A tryptophan, the only one in the target, sits on a helix crowded with aromatic side chains. The target is mitochondrial distribution and morphology protein 35 from Ascomycota, and the binder is an antibody Fv. All structures here are computed, and every effect comes from comparing predicted interfaces, with nothing measured.

Target: MSASLAPECNEVKERYDTCFLKWYSEKYLRGVGADNNECADLFKSYQKCLTVAIKERGIDKLDGT

Starting design: VH: QVQLVQSGAEVKKPGSSVKVSCKASGGRVRLLVISWVRQAPGQGLEWMGWIVPVSGTANYAQKFQGRVIITADESSNTAYMELNSLKSEDTAVYYCAKKEFIFSPKLGHYVPIGFDIWGQGTMVTVSS VL: DIVLTQTPLSLPVSLGDQASISCRSSQSLVDSNGKSNLHWYLQKPGQSPKLLIYKGSNRFSGVPDRFSGSGSGTDFTLKISRVEAEDLGVYFCSQDKIRSPITFGAGTKLELK

Folding the sequences together gives this model.
Amino acid sequence: MSASLAPECNEVKERYDTCFLKWYSEKYLRGVGADNNECADLFKSYQKCLTVAIKERGIDKLDGT
Amino acid sequence: QVQLVQSGAEVKKPGSSVKVSCKASGGRVRLLVISWVRQAPGQGLEWMGWIVPVSGTANYAQKFQGRVIITADESSNTAYMELNSLKSEDTAVYYCAKKEFIFSPKLGHYVPIGFDIWGQGTMVTVSS
Amino acid sequence: DIVLTQTPLSLPVSLGDQASISCRSSQSLVDSNGKSNLHWYLQKPGQSPKLLIYKGSNRFSGVPDRFSGSGSGTDFTLKISRVEAEDLGVYFCSQDKIRSPITFGAGTKLELK
Repeated sequence: MSASLAPECNEVKERYDTCFLKWYSEKYLRGVGADNNECADLFKSYQKCLTVAIKERGIDKLDGT
Repeated sequence: QVQLVQSGAEVKKPGSSVKVSCKASGGRVRLLVISWVRQAPGQGLEWMGWIVPVSGTANYAQKFQGRVIITADESSNTAYMELNSLKSEDTAVYYCAKKEFIFSPKLGHYVPIGFDIWGQGTMVTVSS
Repeated sequence: DIVLTQTPLSLPVSLGDQASISCRSSQSLVDSNGKSNLHWYLQKPGQSPKLLIYKGSNRFSGVPDRFSGSGSGTDFTLKISRVEAEDLGVYFCSQDKIRSPITFGAGTKLELK
């Protein structure tokens, strides 16, 4: 897991990573959780933050478009 | 980039204990999954256990249950492995290693992909 | 525990040769996602292991494309299309299937003839 292109998204990423790691240790490693639905909203918030930050920087134009 | 730097080599007598440190840099230990893996001279790799510092959860291989304690200290950014009641068979290089994760679009969350960063190893010699 | 059997245990080569290393698991390594929890590492002399291939066939970041992994379930293969001097060392497969302790194969030593 690496730092994002957008430092302003680091806090929401840390919230997601914390949620994921608690689920990983308490459920996944114990074999009681096949899917991680409990952190899905935090991940969507992180994705939304990245989408806004990339658009504001114009990084999508760096793909030759 | 995360790096893991381990404490120096140790020579121990049977029946004693050893505590090996694993200091993280380039990232916070609280957001890592750290395993301890050992390698006896001329032999393969043996997993000992994991810690997830943010939850305080540690898990140990059955062979080591009751003899190994894995901890992490957020203030020093360091993970530790303590092995008690040492025997000559415990002579090995001890590694700490960080589990890596990648995002799975199909699942909508991270999945583990093995150990991407390893410490340099700590030789522990147990002899009379 | 899940046993990983590597063959061969020693693989002498000349530089430029193709190399092929097998890893066989005593149990299926397929997860609920249909992917296999099998990874490949290289340990060069005097060094820590380095991740090469994850989930059977995916090259880790910075790994040259001469390394490829294949297989699923219980049978896995690591191939090196043209061996270079920096590829010499011991190759391990490893599994991290859920609810099982992590295990490693005994290793395959890639060495010059």

Binder residues are marked HC (heavy chain) or LC (light chain) and numbered sequentially along each chain; unmarked residues belong to the target. At the start, the CDR-H3 loop lies against the aromatic residues around Trp23, CDR-H1 and CDR-H2 follow the helix from Glu14 to Leu29, and CDR-L3 meets Tyr28 and Gly31.

## Candidate 1

The mutations are HC p.Thr57Gln, p.Lys98Met and p.Phe101Ile. HC Thr57, in CDR-H2, rests on Ser25; in CDR-H3, HC Lys98 grazes Met1 and HC Phe101 packs against Met1, Phe20 and Tyr24. The variant is predicted to associate far less readily than the starting design. No reliable pose emerges. Losing the ring is a plausible cause, but the mutations cannot be separated.

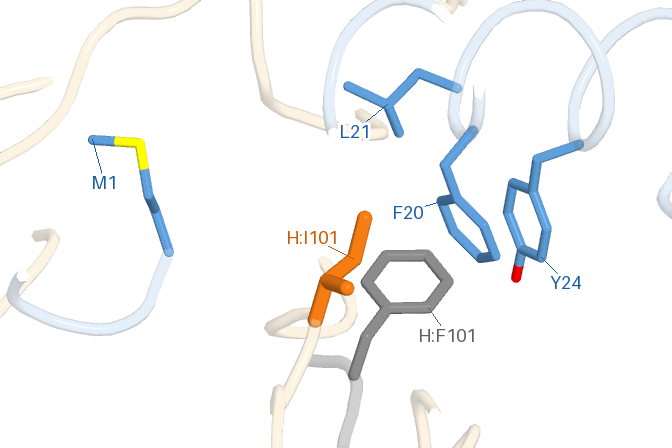
HC p.Phe101Ile beside Met1, Phe20, Leu21 and Tyr24, with the old side chain gray, the new one orange and target residues blue. Only one of the repeated predictions is pictured each time, with dashes for its possible hydrogen bonds; the text counts only contacts that most of the models share.

## Candidate 2

HC p.Phe101Asp alone replaces that same ring against Met1, Phe20 and Tyr24. It greatly weakens predicted binding, and the model cannot place the binder confidently. A small carboxylate probably covers this nonpolar patch poorly and is costly to strip of water.

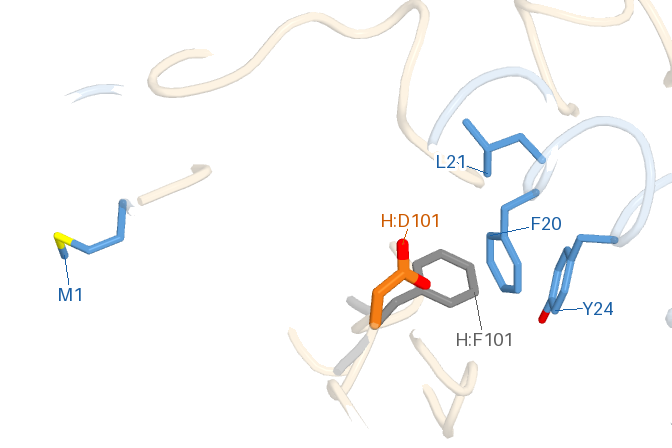
HC p.Phe101Asp with Met1, Phe20, Leu21 and Tyr24.

## Candidate 3

LC p.Ser36Asn changes a CDR-L1 residue with no steady target contact. It makes computed binding essentially no different. The asparagine also stays clear of the target, which likely explains the indifference.

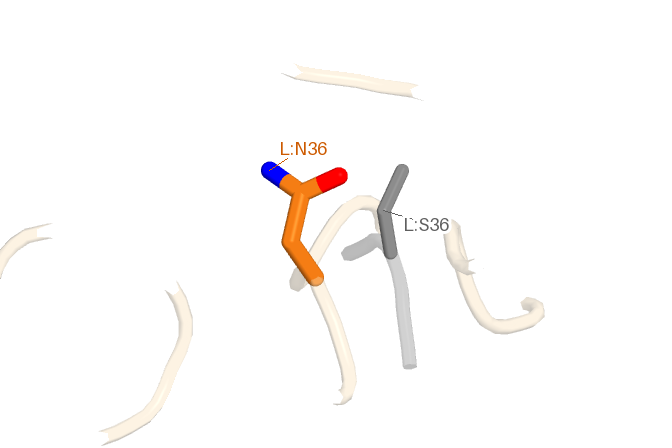
LC p.Ser36Asn, with no target residue near enough to draw.

## Candidate 4

HC p.Phe101Tyr adds a hydroxyl to the ring against Phe20 and Tyr24. HC p.Tyr110Ile replaces a CDR-H3 tyrosine that lies on Met1, Tyr16, Asp17 and Phe20 and hydrogen-bonds to Asp17. Predicted binding worsens sharply, with no trustworthy pose. Isoleucine cannot supply that hydrogen bond, though the added hydroxyl could also be responsible.

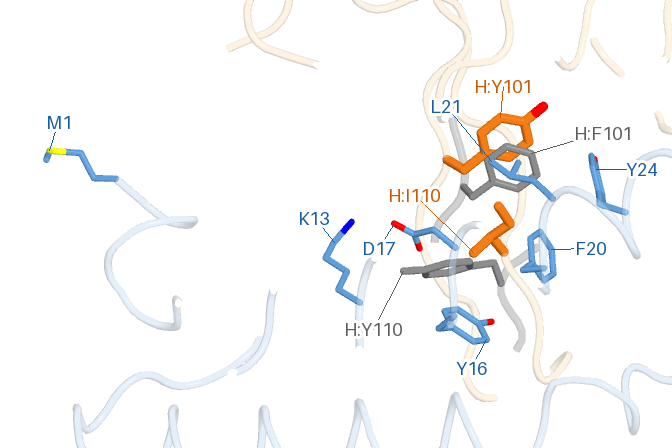
HC p.Tyr110Ile and p.Phe101Tyr with Met1, Tyr16, Asp17, Phe20 and Tyr24.

## Candidate 5

This candidate combines HC p.Ser55Glu, p.Phe101Val and p.Gly108Phe. HC Ser55, in CDR-H2, touches Lys22 and hydrogen-bonds to Ser25, HC Phe101 covers its nonpolar patch, and HC Gly108 brushes Tyr16 and Phe43. The variant is expected to associate far less readily than the best design so far. Its placement is uncertain. Valine may underfill the patch, and either larger side chain may crowd its neighbours.

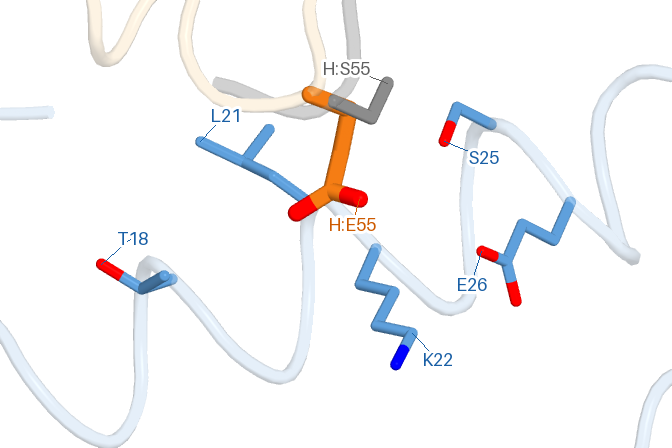
HC p.Ser55Glu with Thr18, Leu21, Lys22, Ser25 and Glu26.

## Candidate 6

HC p.Arg30Asn and p.Leu31Ile alter CDR-H1, where the arginine skims Thr18 and Leu21 and the leucine packs on Glu14 and Leu21. HC p.Phe101Leu again replaces the ring against Phe20 and Tyr24. Together they greatly weaken modelled binding and leave the pose unresolved. Hydrophobicity alone may not suffice at HC 101, although no aliphatic replacement has been isolated.

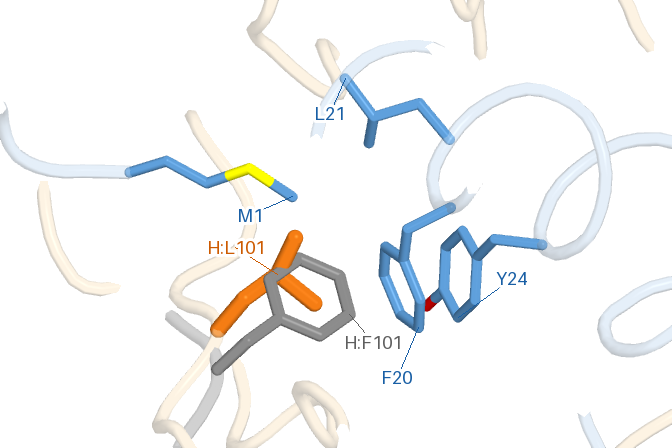
HC p.Phe101Leu with Met1, Phe20, Leu21 and Tyr24.

## Candidate 7

HC p.Arg30Tyr replaces the light contact with Thr18 and Leu21, and HC p.Ser55Tyr replaces the serine that touches Lys22 and bonds to Ser25. The pair makes predicted binding weaker. HC Tyr30 only grazes Glu14, while HC Tyr55 keeps Lys22 but lacks the hydrogen bond. HC Leu31 also leaves Leu21 and HC Thr57 leaves Ser25, suggesting that added bulk unseats these loops.

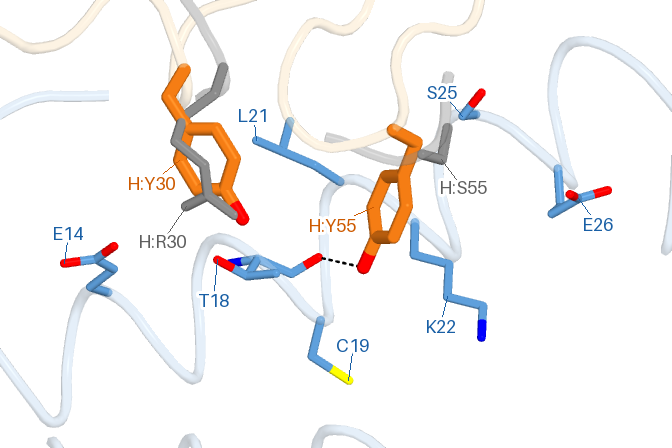
HC p.Ser55Tyr and p.Arg30Tyr with Glu14, Thr18, Leu21, Lys22 and Ser25.

## Candidate 8

HC p.Leu31Arg puts a positive charge where leucine packs on Glu14 and Leu21. Computed binding worsens. Yet the arginine forms salt bridges with Glu14 and Asp17, and HC Tyr110 gains a hydrogen bond to Lys13. The Leu21 contact disappears, but contacts alone do not settle the cause; exposed salt bridges often barely repay the cost of displacing water.

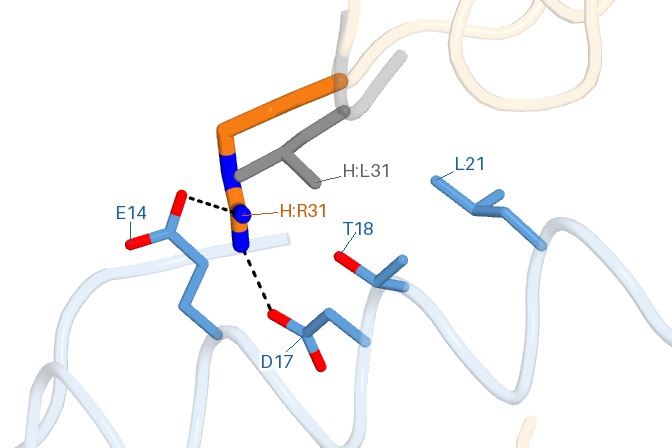
HC p.Leu31Arg with Glu14, Asp17, Thr18 and Leu21.

## Candidate 9

The mutations are HC p.Trp50Tyr, HC p.His109Gln and LC p.Arg99Ala. The CDR-H2 tryptophan packs on Leu29, the CDR-H3 histidine on Trp23 and Asn36, and the CDR-L3 arginine on Gly31. The variant is predicted to associate about as readily as the best design so far. HC Tyr50 keeps Leu29, HC Gln109 trades Trp23 for a hydrogen bond to the Asn36 backbone, and LC Ala99 just reaches Leu29. HC Phe101 gains Leu21 while LC Ile98 loses Tyr28, so gains and losses may cancel.

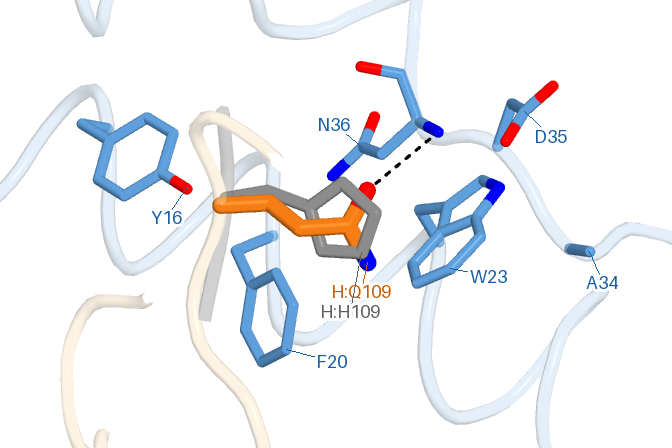
HC p.His109Gln with Phe20, Trp23, Ala34, Asp35 and Asn36.

## Candidate 10

HC p.Lys98Phe, p.Phe101Trp and p.Phe103Met all fall in CDR-H3. The old residues respectively graze Met1, cover Met1, Phe20 and Tyr24, and rest on Phe43. The set leaves predicted binding about as it is. HC Phe98 still only grazes Met1, and HC Trp101 keeps the same partners, suggesting that another large aromatic fits. HC Met103 reaches Phe43, Tyr46, Gln47 and Leu50, but the wider contact brings no evident net gain.

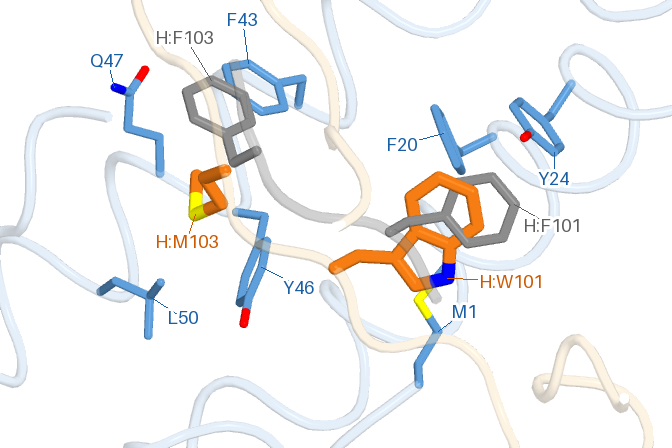
HC p.Phe101Trp and p.Phe103Met with Met1, Phe20, Tyr24, Phe43, Tyr46 and Leu50.

## Candidate 11

HC p.Leu31His replaces the leucine on Glu14 and Leu21, and HC p.Phe101Arg the ring on Met1, Phe20 and Tyr24. They make modelled binding much weaker, and no dependable complex appears. As with aspartate, a charge probably suits the nonpolar patch badly, though the histidine may contribute.

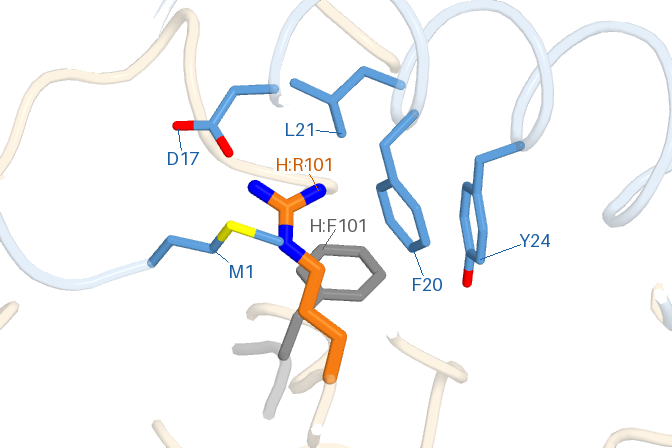
HC p.Phe101Arg with Met1, Asp17, Phe20, Leu21 and Tyr24.

## Candidate 12

HC p.Thr57Ala trims the side chain resting on Ser25. Predicted binding holds. Alanine scarcely reaches Ser25, so that contact seems to contribute little.

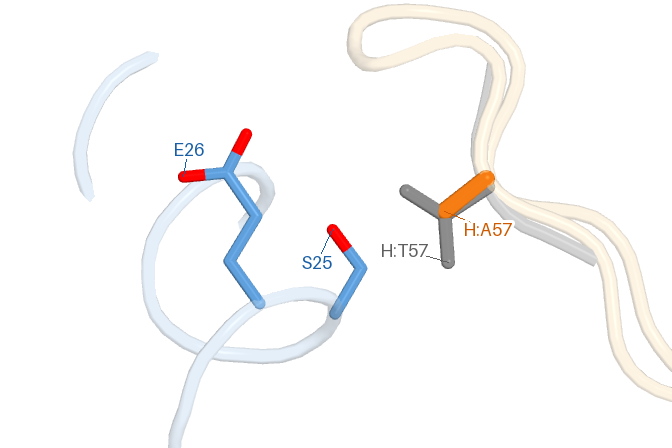
HC p.Thr57Ala with Ser25 and Glu26.

## Candidate 13

In CDR-H3, HC p.Lys99Leu replaces a lysine that brushes Tyr24, and HC p.Phe103Leu replaces the ring on Phe43. The variant is predicted to associate more readily than the starting design and becomes the best design so far, carrying both mutations forward. HC Leu103 packs on Phe43 and Tyr46, while HC Leu99 makes only glancing contact. LC Arg99 gains Leu29 and HC Leu31 loses Leu21. A better fit against the aromatics or removal of the lysine's charge could explain the gain.

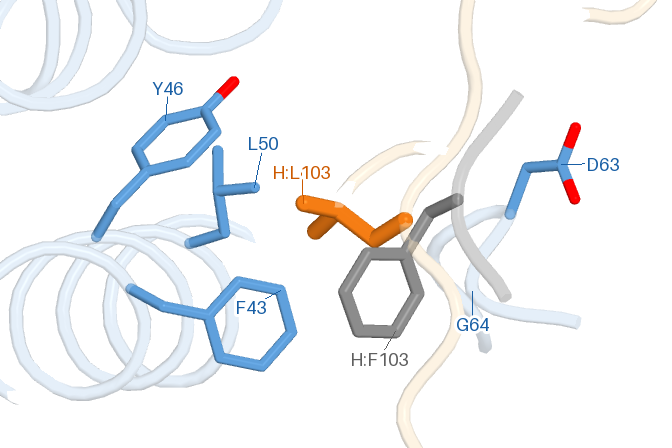
HC p.Phe103Leu with Phe43, Tyr46 and Leu50.

## Candidate 14

HC p.His109Arg replaces a histidine that now touches Phe20, Trp23 and Asn36. It strengthens computed binding and is carried forward. Arginine keeps those partners and extends to Tyr28, packing against it and forming a hydrogen bond. Its long chain and flat, polar tip probably suit this aromatic edge.

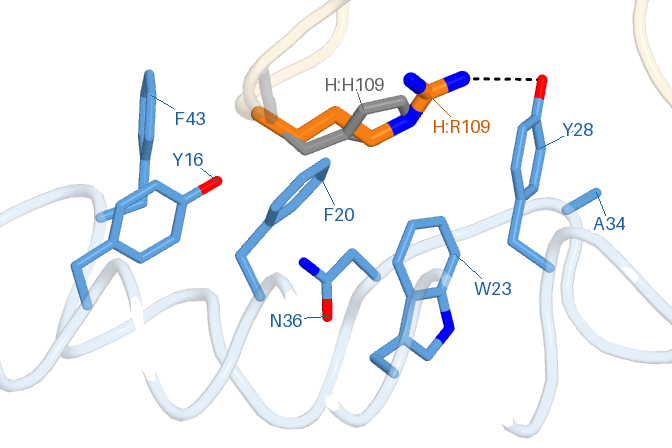
HC p.His109Arg with Phe20, Trp23, Tyr28 and Asn36.

## Candidate 15

HC p.Ile102Val, in CDR-H3, and LC p.Tyr54Phe, in the framework, change residues without steady target contacts. They make predicted binding little different. Neither replacement engages the target, consistent with conservative changes away from the contact surface.

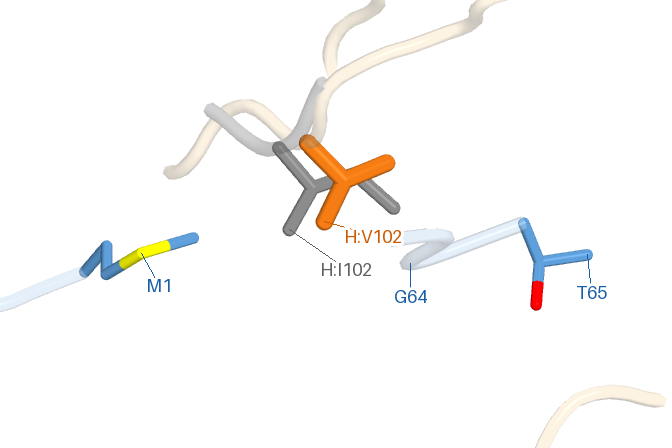
HC p.Ile102Val with Met1, Gly64 and Thr65.

## Candidate 16

HC p.Arg109Tyr and p.Tyr110Arg swap neighbouring side chains. The arginine touches Phe20, Trp23, Tyr28 and Asn36; the tyrosine packs on Tyr16, Asp17, Phe20 and Tyr46, with hydrogen bonds to Asp17 and, through its backbone, Tyr16. Modelled binding worsens greatly. HC Tyr109 loses Tyr28 but bonds to the Ala34 backbone. HC Arg110 forms a salt bridge with Asp17, yet loses Tyr46 and the Tyr16 bond and approaches positively charged Lys13. Repulsion and poorer packing may outweigh the bridge.

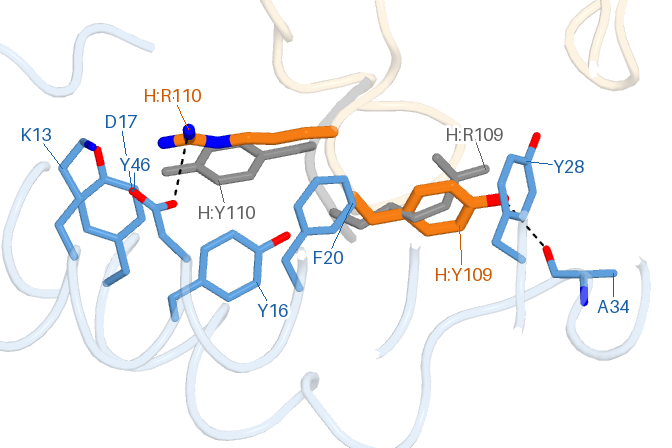
HC p.Arg109Tyr and p.Tyr110Arg with Lys13, Tyr16, Asp17, Phe20, Tyr28 and Ala34.

## Candidate 17

The mutations are HC p.Leu99Trp, HC p.Arg109Gln and LC p.Asn33His. The leucine grazes Tyr24, the arginine spans Phe20, Trp23, Tyr28 and Asn36, and the CDR-L1 asparagine has no steady contact. The variant is expected to associate more readily than the best design so far, and all three mutations are kept.

HC Trp99 packs on and hydrogen-bonds to Tyr24. HC Gln109 gives up the aromatics for bonds to the Ala34 and Asn36 backbone, while LC His33 touches Ala34 and bonds to Asp35. LC Arg99 gains a bond to the Arg30 backbone, and some peripheral packing shifts. A firmer hold on Tyr24 and the target loop may explain the gain, but no single mutation can be credited.

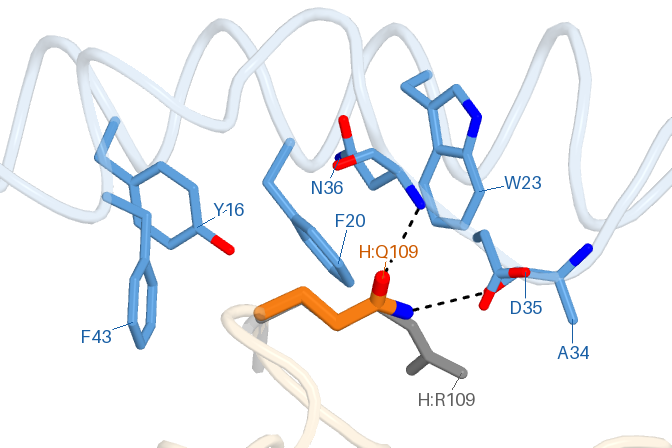
HC p.Arg109Gln with Trp23, Ala34, Asp35 and Asn36.

## Candidate 18

HC p.Arg28Leu replaces a CDR-H1 salt bridge to Glu14, HC p.Gln109His the glutamine bonded to the Ala34 and Asn36 backbone, and LC p.Ile98Leu a CDR-L3 contact with Tyr28. Together they weaken predicted binding. HC Leu28 merely brushes Glu14, HC His109 bonds to Asp35 instead, and LC Leu98 adds Leu29. HC Glu100 loses its bond to Ser2 and LC His33 leaves Ala34. The lost polar contacts plausibly outweigh the gains.

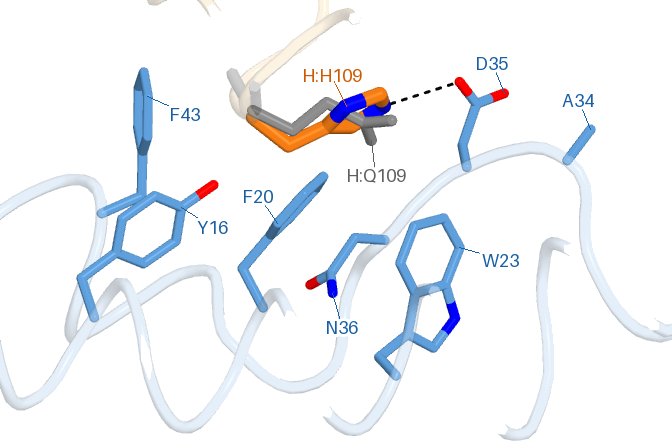
HC p.Gln109His with Trp23, Ala34, Asp35 and Asn36.

## What the target asks of a binder

Candidate 17 is the best overall, with a confidently modelled interface and predicted binding far better than at the start. It carries HC p.Lys99Trp, HC p.Phe103Leu, HC p.His109Gln and LC p.Asn33His.

Final design: VH: QVQLVQSGAEVKKPGSSVKVSCKASGGRVRLLVISWVRQAPGQGLEWMGWIVPVSGTANYAQKFQGRVIITADESSNTAYMELNSLKSEDTAVYYCAKWEFILSPKLGQYVPIGFDIWGQGTMVTVSS VL: DIVLTQTPLSLPVSLGDQASISCRSSQSLVDSHGKSNLHWYLQKPGQSPKLLIYKGSNRFSGVPDRFSGSGSGTDFTLKISRVEAEDLGVYFCSQDKIRSPITFGAGTKLELK

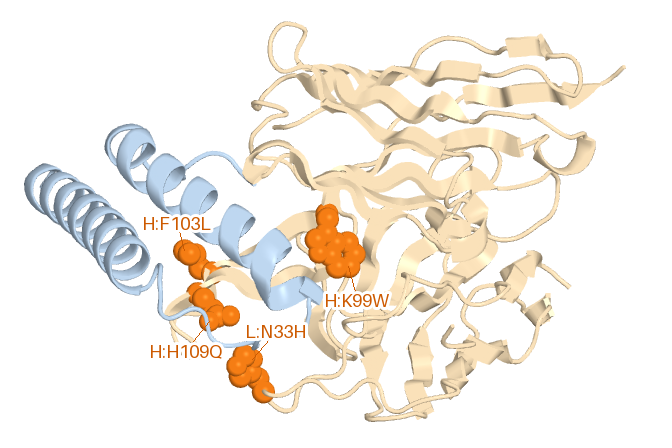
The final complex, with the target pale blue, the binder pale orange and side chains that differ from the start as orange spheres.

The predictions favor an interface centred on CDR-H3. HC 101 suits a large aromatic against Met1, Phe20 and Tyr24: phenylalanine, or tryptophan in the one combination tried. HC 110 appears to suit tyrosine, which packs among aromatics and bonds to Asp17, although it is never changed alone. The favored combinations also put leucine at HC 103 against Phe43 and Tyr46, and tryptophan at HC 99 against Tyr24.

At the edge, the models favor hydrogen-bonding side chains: arginine at HC 109 reaching Tyr28, or glutamine there, alongside LC His33, holding the loop from Ala34 to Asn36. They also support keeping HC Ser55 at Ser25, HC Leu31 beside Glu14 and, tentatively, the HC Arg28 salt bridge.

The predictions argue against charged or aliphatic residues at HC 101, bulky ones at HC 55, and arginine at HC 31 or HC 110, where even new salt bridges accompany weaker computed binding. Only aspartate at HC 101 and arginine at HC 31 are tested alone, so the other cautions are less certain.